Side-chain swaps in a nanobody designed against a bacterial helix-turn-helix domain-containing protein

The target is a bacterial helix-turn-helix domain-containing protein, possibly represented here by a single domain, with the sequence: MILEEIMSGESLYLEFKRDIPDKSEKYMKTVVAFANGSGGRIVFGIEDRTHEVIGIEQESVFRVMDGITTAICDSCTPMITPIVSMASITDKIVIIVTIQVGGQRPYYITAKGKENGTYIRVSGTTRPADPFVL

Its site spans helices, strands and loops, mixing hydrophobic, polar and charged side chains. The starting binder is a 119-residue nanobody: QVQLQESGGGLVQAGGSLRLSCAASGSISSFFQVGWYRQAPGKLRELVAAILTEDKTLYADSVKGRFTISRDNAKNTVYLQMNSLKAEDTAVYYCNATDTLTIQPDHYWGQGTQVTVSS

Predicted structure:
């Protein structure tokens, strides 16, 4: 069940965000890390400490989904095309961003360059990585 | 495996109406959701309407008040009623079914149905 998976917490393949950060870089590190690793999902609308389902405002959902898609497509080298979907949980809407494993590693945040923009997923955390050892 | 078949597209004058159907075959969980997407030539596929679990519905601003999404669970069919059609609604319309029982949703796409709105 999707709610039970949320209550199990963040992992190598799963990251929570309470809301959409003003700066897309805050979630872009994890996008790149999933592409460099084994893939994964970012779920927006979940409180990361308590796992409470907060949700995204219903009138904003389509705009937010489009914004996330555009931000990811434009911000990563090589290009990452996410799968962006939504789900209703406890009468609240969350946005699920699925990143498939990348075939052209290393992936990095374009604006930071390869050396400073490469990240990997370690258990439930996103960490800087050396692109030359991926 | 789930298969989706869209139907109901065609040519219609501006201001007219069409009703699209998305029929599912195979086994779909009771917690699936369906979205209607459209794609015009040279543009990205955009989500225009969705019906979620518990029949919660969402619409893009460009279609609110004109399009209505509904579901008939007995027939495993989702409908998109499109009224007051405009030239900018011209596109191939696709349905997508998403099984959201887990955090790893399965996605299923139909083949698409063409909607052409003439002036």
């Amino acid at each position: 069940m999707i709610l039970e998976e949320i209550m199990s917490g963040e992992s190598l393949y799963l990251e929570f965000k309470r809301d959409i950060p003003d700066k897309s870089e805050k979630y872009m590190k994890t996008v790149v890390a999933f592409a460099n690793g084994s893939g994964g999902r970012i779920v927006f609308g979940i409180e990361d400490r308590t796992h409470e389902v907060i949700g995204i405002e219903q009138e904003s959902v389509f705009r937010v989904m489009d914004g996330i898609t555009t931000a990811i497509c434009d911000s990563c080298t090589p290009m990452i095309t996410p799968i962006v979907s939504m789900a209703s949980i406890t009468d609240k809407i969350v946005i699920i961003v699925t990143i498939q494993v990348g075939g052209q590693r290393p992936y990095y945040i374009t604006a930071k360059g390869k050396e400073n923009g490469t990240y990997i997923r370690v258990s439930g955390t996103t960490r800087p990585a050396d692109p030359f050892v991926l | 495996q789930v298969q989706l078949q869209e139907s109901g597209g065609g040519l219609v004058q501006a201001g007219g109406s069409l009703r699209l159907s998305c029929a599912a075959s195979g086994s779909i969980s009771s917690f699936f959701q369906v979205g209607w997407y459209r794609q015009a030539p040279g543009k990205l596929r955009e989500l225009v309407a969705a019906i979620l679990t518990e029949d919660k519905t969402l619409y893009a601003d460009s279609v609110k008040g004109r399009f209505t999404i509904s579901r008939d669970n007995a027939k495993n069919t989702v409908y998109l009623q499109m009224n007051s059609l405009k030239a900018e609604d011209t596109a191939v319309y696709y349905c997508n079914a998403t099984d959201t029982l887990t955090i790893q949703p399965d996605h299923y796409w139909g083949q698409g149905t063409q909607v052409t709105v003439s002036s």

All structures and outcomes are computed, with no experimental measurement of binding. Numbering is sequential along each chain and follows no antibody scheme. Residues belong to the binder unless assigned to the target. Each mutant is made from, and compared with, the best design so far, called the working design.

The swap p.Thr57Asp alters a CDR2 residue whose backbone hydrogen-bonds to target Gln58. The mutant underperforms badly in silico. It has no reliably predicted pose, so contacts cannot explain the loss.

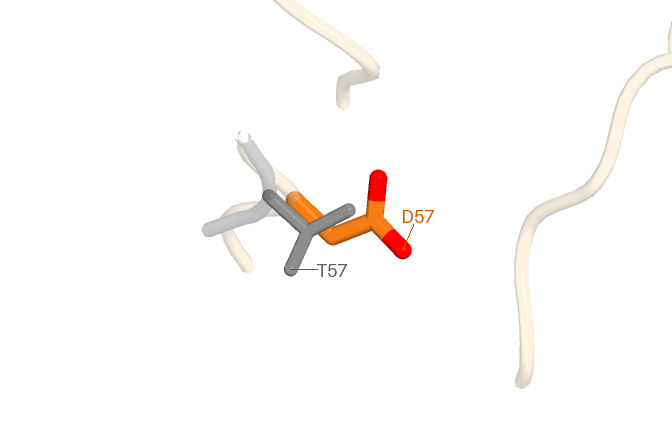
The p.Thr57Asp site, with the old side chain gray and the new one orange; target residues, blue in close-ups, are too distant to appear here. Only one of the repeated predictions is pictured each time, with dashes for its possible hydrogen bonds; a bond that most other predictions lack is treated as absent in the text.

In CDR3, p.Thr100Lys replaces a threonine that grazes target Ile2, Met86 and Ala87. Predicted binding is essentially unchanged. The lysine finds no lasting partner, and contacts gained and lost elsewhere may cancel out. The swap is not kept.

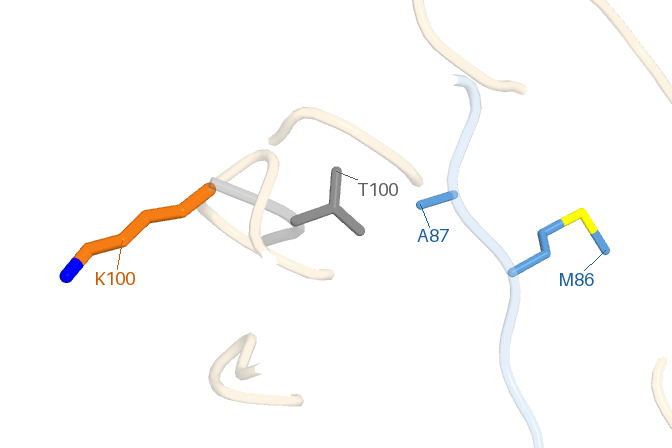
The p.Thr100Lys swap beside target Met86 and Ala87.

With p.Leu101Asp, the CDR3 residue replaced rests against target Met1 and shares a backbone-to-backbone hydrogen bond with target Ile2. This mutant performs about as well as the working design in silico and is set aside. Aspartate retains both contacts, while Thr102 gains a hydrogen bond to target Glu5. In this pose, position 101 seems to depend little on its side chain.

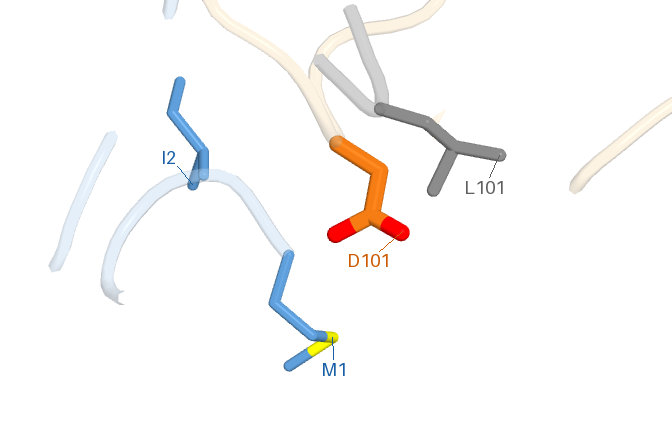
The p.Leu101Asp swap with target Met1 and Ile2.

The p.Ile103Ser mutant changes a CDR3 residue that nestles among target Ile2, Glu5, Arg41 and Val43, with a backbone hydrogen bond to that glutamate. It is expected to be a much weaker binder. No dependable pose emerges, but a small, polar serine probably cannot fill this partly hydrophobic patch.

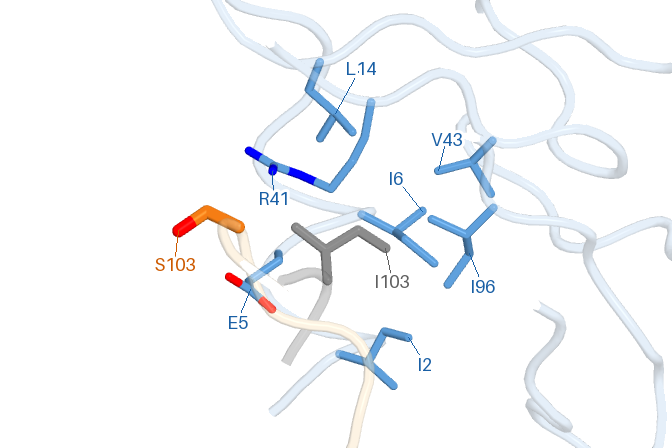
The p.Ile103Ser mutant laid onto the earlier pose, among target Ile2, Glu5, Ile6, Leu14, Arg41, Val43 and Ile96.

The pair p.Phe31Val/p.Thr102Tyr alters two peripheral residues: Phe31 in CDR1 brushes target Met1, and Thr102 in CDR3 brushes target Ile2 and Glu5. In silico, the mutant underperforms. Tyr102 lies against target Met1 and Glu5, Val31 has no stable contact, and Thr57 loses its bond to target Gln58. The added aromatic packing apparently falls short, though neither swap can be blamed alone.

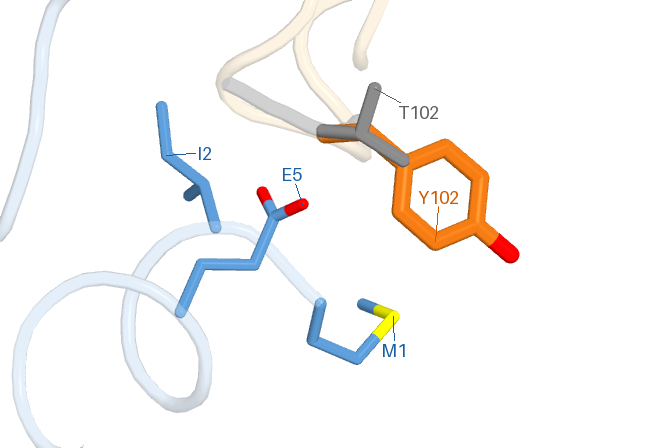
The p.Thr102Tyr swap with target Met1, Ile2 and Glu5.

In p.Thr53Pro/p.Leu101Ile, a CDR2 threonine that skims target Ser88 changes along with the leucine beside target Met1 and Ile2. The mutant is expected to bind about as well as the working design and is not adopted. Pro53 makes no persistent contact, Ile101 keeps the leucine's packing and backbone bond, and Gln33 gains packing against target Met86. The interface seems largely preserved.

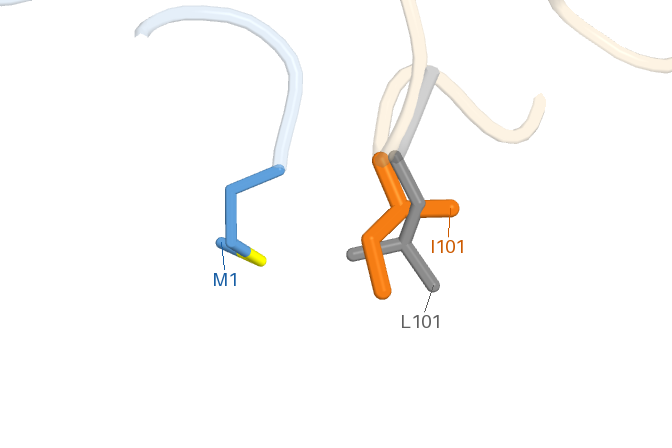
The p.Leu101Ile swap beside target Met1.

A single swap, p.Thr102Val, changes the threonine that lightly contacts target Ile2 and Glu5. A weaker binder is expected, and its pose is uncertain. Valine is similar in size but has a methyl in place of the hydroxyl, so that hydroxyl may help the loop sit properly.

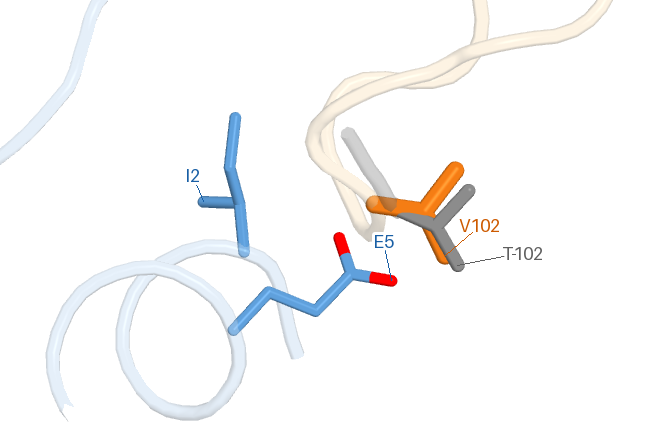
The p.Thr102Val swap near target Ile2 and Glu5.

Two CDR2 residues change in p.Lys56Tyr/p.Leu58Phe. Lys56 forms a salt bridge with target Asp91 and leans on target Ile93, while Leu58 sits among target Gln58, Phe62, Met86 and Ile93. The mutant underperforms by a wide margin in silico and cannot be placed with confidence. Losing the charge pair, crowding the site with two rings, or both could be responsible.

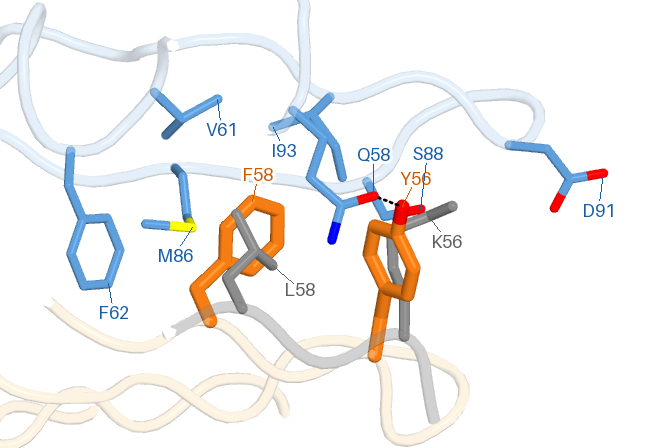
The p.Lys56Tyr/p.Leu58Phe swaps with target Gln58, Phe62, Met86, Asp91 and Ile93.

The swap p.Gln104Gly removes a CDR3 side chain that rests on target Arg41. This mutant greatly outperforms the starting nanobody in silico and becomes the working design. Gly104 has no lasting contact itself, but the pose shifts, bringing Phe32 of CDR1 against target Ile2, Ala87 and Ile96. The Lys56 salt bridge, the Thr57 backbone bond and the contact of Leu52 with target Ile93 are lost. Glycine allows backbone shapes that other residues disfavor, which may let CDR3 settle into a better fit.

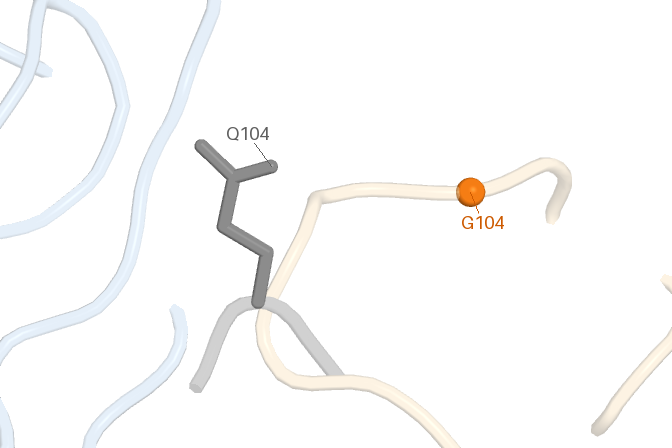
The p.Gln104Gly site, with the old binder laid onto the new pose and no target residue near enough to draw.

On this background, p.Leu58Tyr replaces the leucine that contacts target Gln58, Phe62 and Met86. A far weaker binder is expected. Tyrosine keeps those partners and reaches target Ile93, and the Lys56 salt bridge returns, but Phe32 leaves target Ile2 and Thr53 loses a hydrogen bond to the backbone of target Ser88. The larger ring may fit locally at the expense of other parts of the interface.

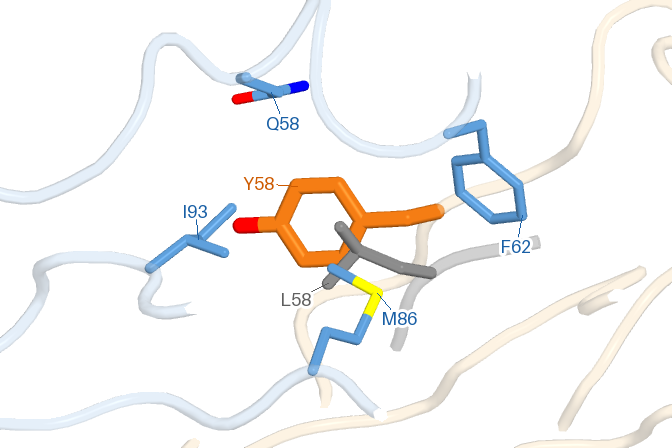
The p.Leu58Tyr swap among target Gln58, Phe62, Met86 and Ile93.

The swap p.Leu101Lys alters a leucine that, in the current pose, lies among target Ile2, Glu5, Ile6, Val43 and Ile96, with backbone hydrogen bonds to target Glu5 and Arg41. In silico, the mutant underperforms severely. The pose shifts, leaving Lys101 only a backbone bond to target Ile2, while Phe32 loses its packing and Ile103 returns to target Glu5. Position 101 tolerates a charge in the starting pose, but here it occupies a largely hydrophobic pocket that probably excludes one.

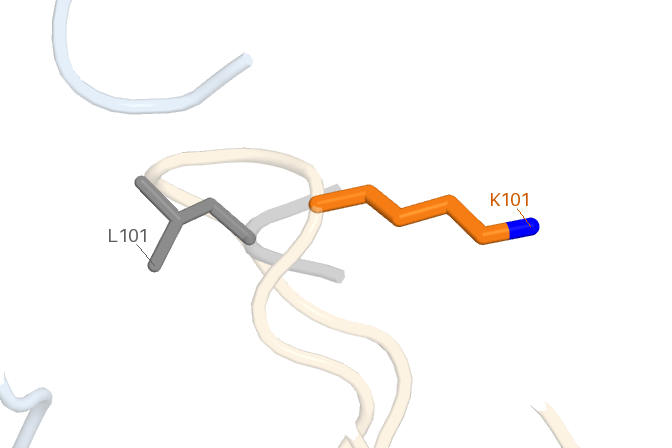
The p.Leu101Lys site, with the old binder laid onto the new pose and no target residue within drawing range.

The pair p.Thr53Gln/p.Thr102Asp replaces two threonines: Thr53 hydrogen-bonds to the backbone of target Ser88, and the backbone of Thr102 bonds to target Arg41. This mutant is expected to be a much weaker binder. Gln53 only grazes target Ser88, Asp102 lies near the like charge of target Glu5, and the pose shifts, undoing the Phe32 packing. Repulsion and lost hydrogen bonds are both plausible causes, and they cannot be separated here.

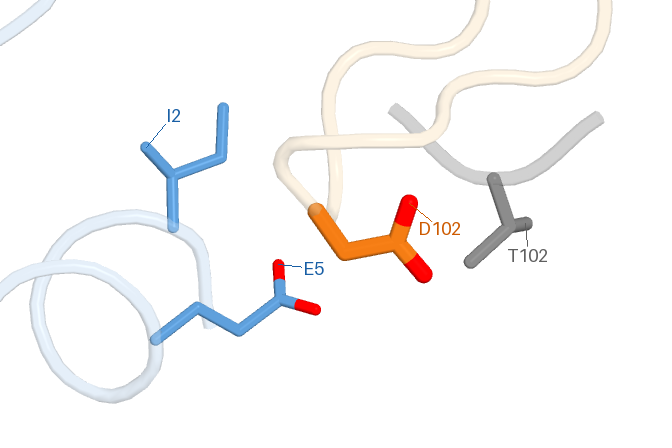
The p.Thr102Asp swap near target Ile2 and Glu5, with the old binder laid onto the new pose.

In CDR1, p.Gln33Tyr changes a glutamine lying against target Ser85. The mutant underperforms heavily in silico. Tyrosine rests on target Met86 instead, an exchange that hardly explains so large a loss. A rigid ring may suit this strand less well than a flexible amide.

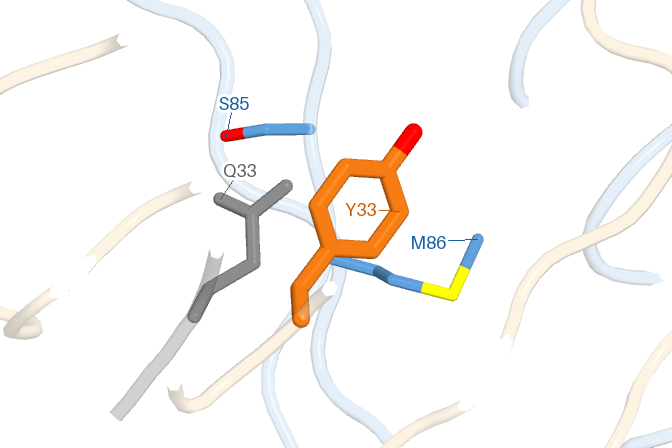
The p.Gln33Tyr swap with target Ser85 and Met86.

The p.Phe32Asp/p.Thr100His mutant replaces the phenylalanine covering target Ile2, Ala87 and Ile96, and a threonine that hydrogen-bonds to target Glu5 and, through its backbone, to target Arg41. It is expected to be a stronger binder and becomes the working design. Asp32 makes only glancing contacts, while His100 takes over the packing against target Ile2 and Ile96 and hydrogen-bonds to target Arg41. Asp106 gains a salt bridge to that arginine and framework Leu44 meets target Thr69, although a few contacts are lost elsewhere. A ring that can both pack and hydrogen-bond plausibly suits this mixed patch, but the credit belongs to the pair.

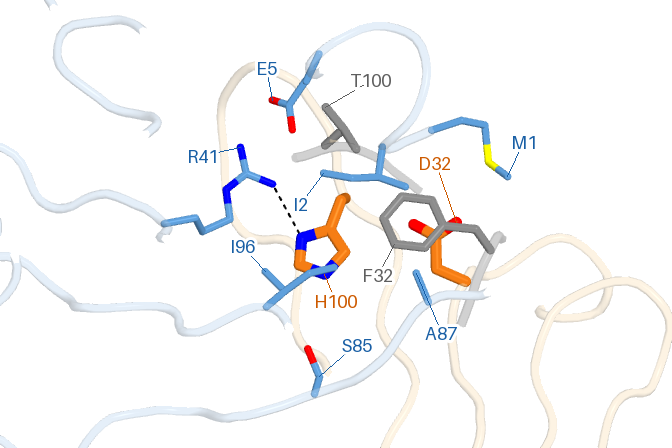
The p.Phe32Asp/p.Thr100His swaps with target Ile2, Glu5, Arg41, Ala87 and Ile96.

The swap p.Glu54Asp shortens a CDR2 side chain that has no regular partner on the target. In silico, this mutant underperforms. Asp54 hydrogen-bonds to target Ser88 but sits close to target Asp91, while Thr53 and Lys56 lose their bonds to target Ser88 and Gln58, respectively. The new bond probably does not repay the repulsion and those losses.

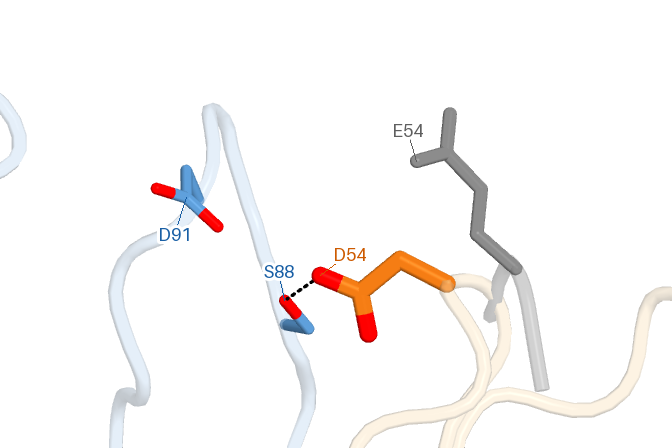
The p.Glu54Asp swap with target Ser88 and Asp91.

In p.Gln33Ser/p.Thr53Ser, both original residues hydrogen-bond to the target's backbone, Gln33 at target Met86 and Thr53 at target Ser88, and the glutamine also rests on target Ser85. A weaker binder is expected. The serines merely brush the strand, framework Tyr37 loses its bond to the backbone of target Val84, and Leu44 parts from target Thr69 and Cys73. The smaller side chains seem to hold the strand less well, though their separate effects are unknown.

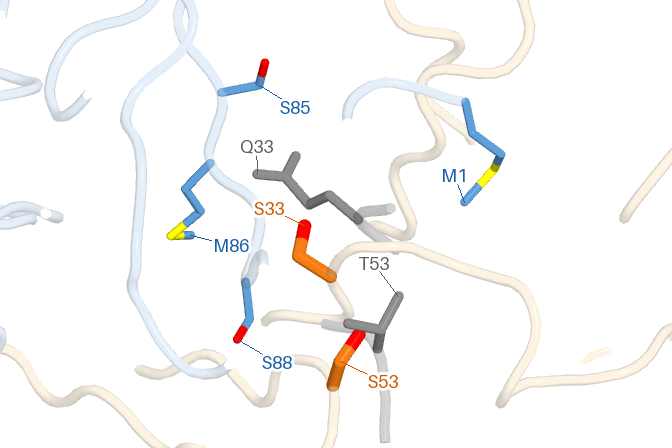
The p.Gln33Ser/p.Thr53Ser swaps with target Met1, Ser85, Met86 and Ser88.

The best design overall carries p.Phe32Asp/p.Thr100His/p.Gln104Gly. It far outperforms the starting nanobody in silico, and its interface is predicted with confidence. Its sequence is: QVQLQESGGGLVQAGGSLRLSCAASGSISSFDQVGWYRQAPGKLRELVAAILTEDKTLYADSVKGRFTISRDNAKNTVYLQMNSLKAEDTAVYYCNATDHLTIGPDHYWGQGTQVTVSS

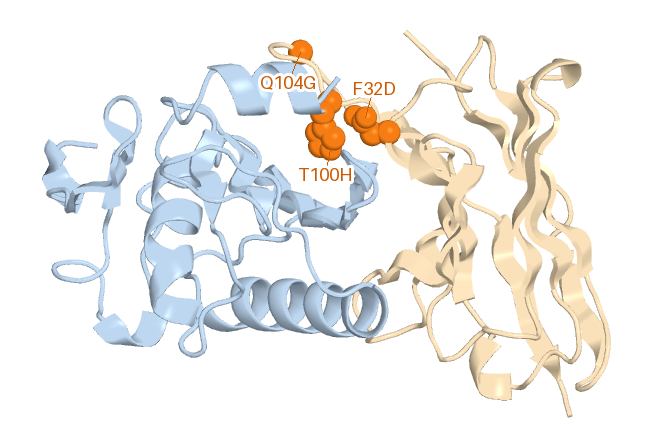
The whole final complex, with the target pale blue, the binder pale orange and the side chains that differ from the start as orange spheres.

The predictions favor a binder that lines the target strand from Val84 to Ser88 with side chains able to hydrogen-bond to its backbone, here Tyr37, Gln33 and Thr53. Aliphatic residues surround them: Leu47, Leu58 and Ala60 at target Phe62, Leu52 at target Met86, and Leu44 at target Thr69 and Cys73. Lys56 bonds to target Gln58 and lies along target Ile93. In CDR3, they favor glycine at 104, leucine over lysine at 101, and histidine at 100 together with Asp32 in CDR1. His100 and Asp106 then engage target Arg41, while His107 covers target Ile83 and Thr98. They disfavor aromatic rings at 33 and 58, shrinking residues 33 and 53 together, aspartate at 54 or 57, replacing Thr102 and, at least in the starting pose, a small polar residue at 103.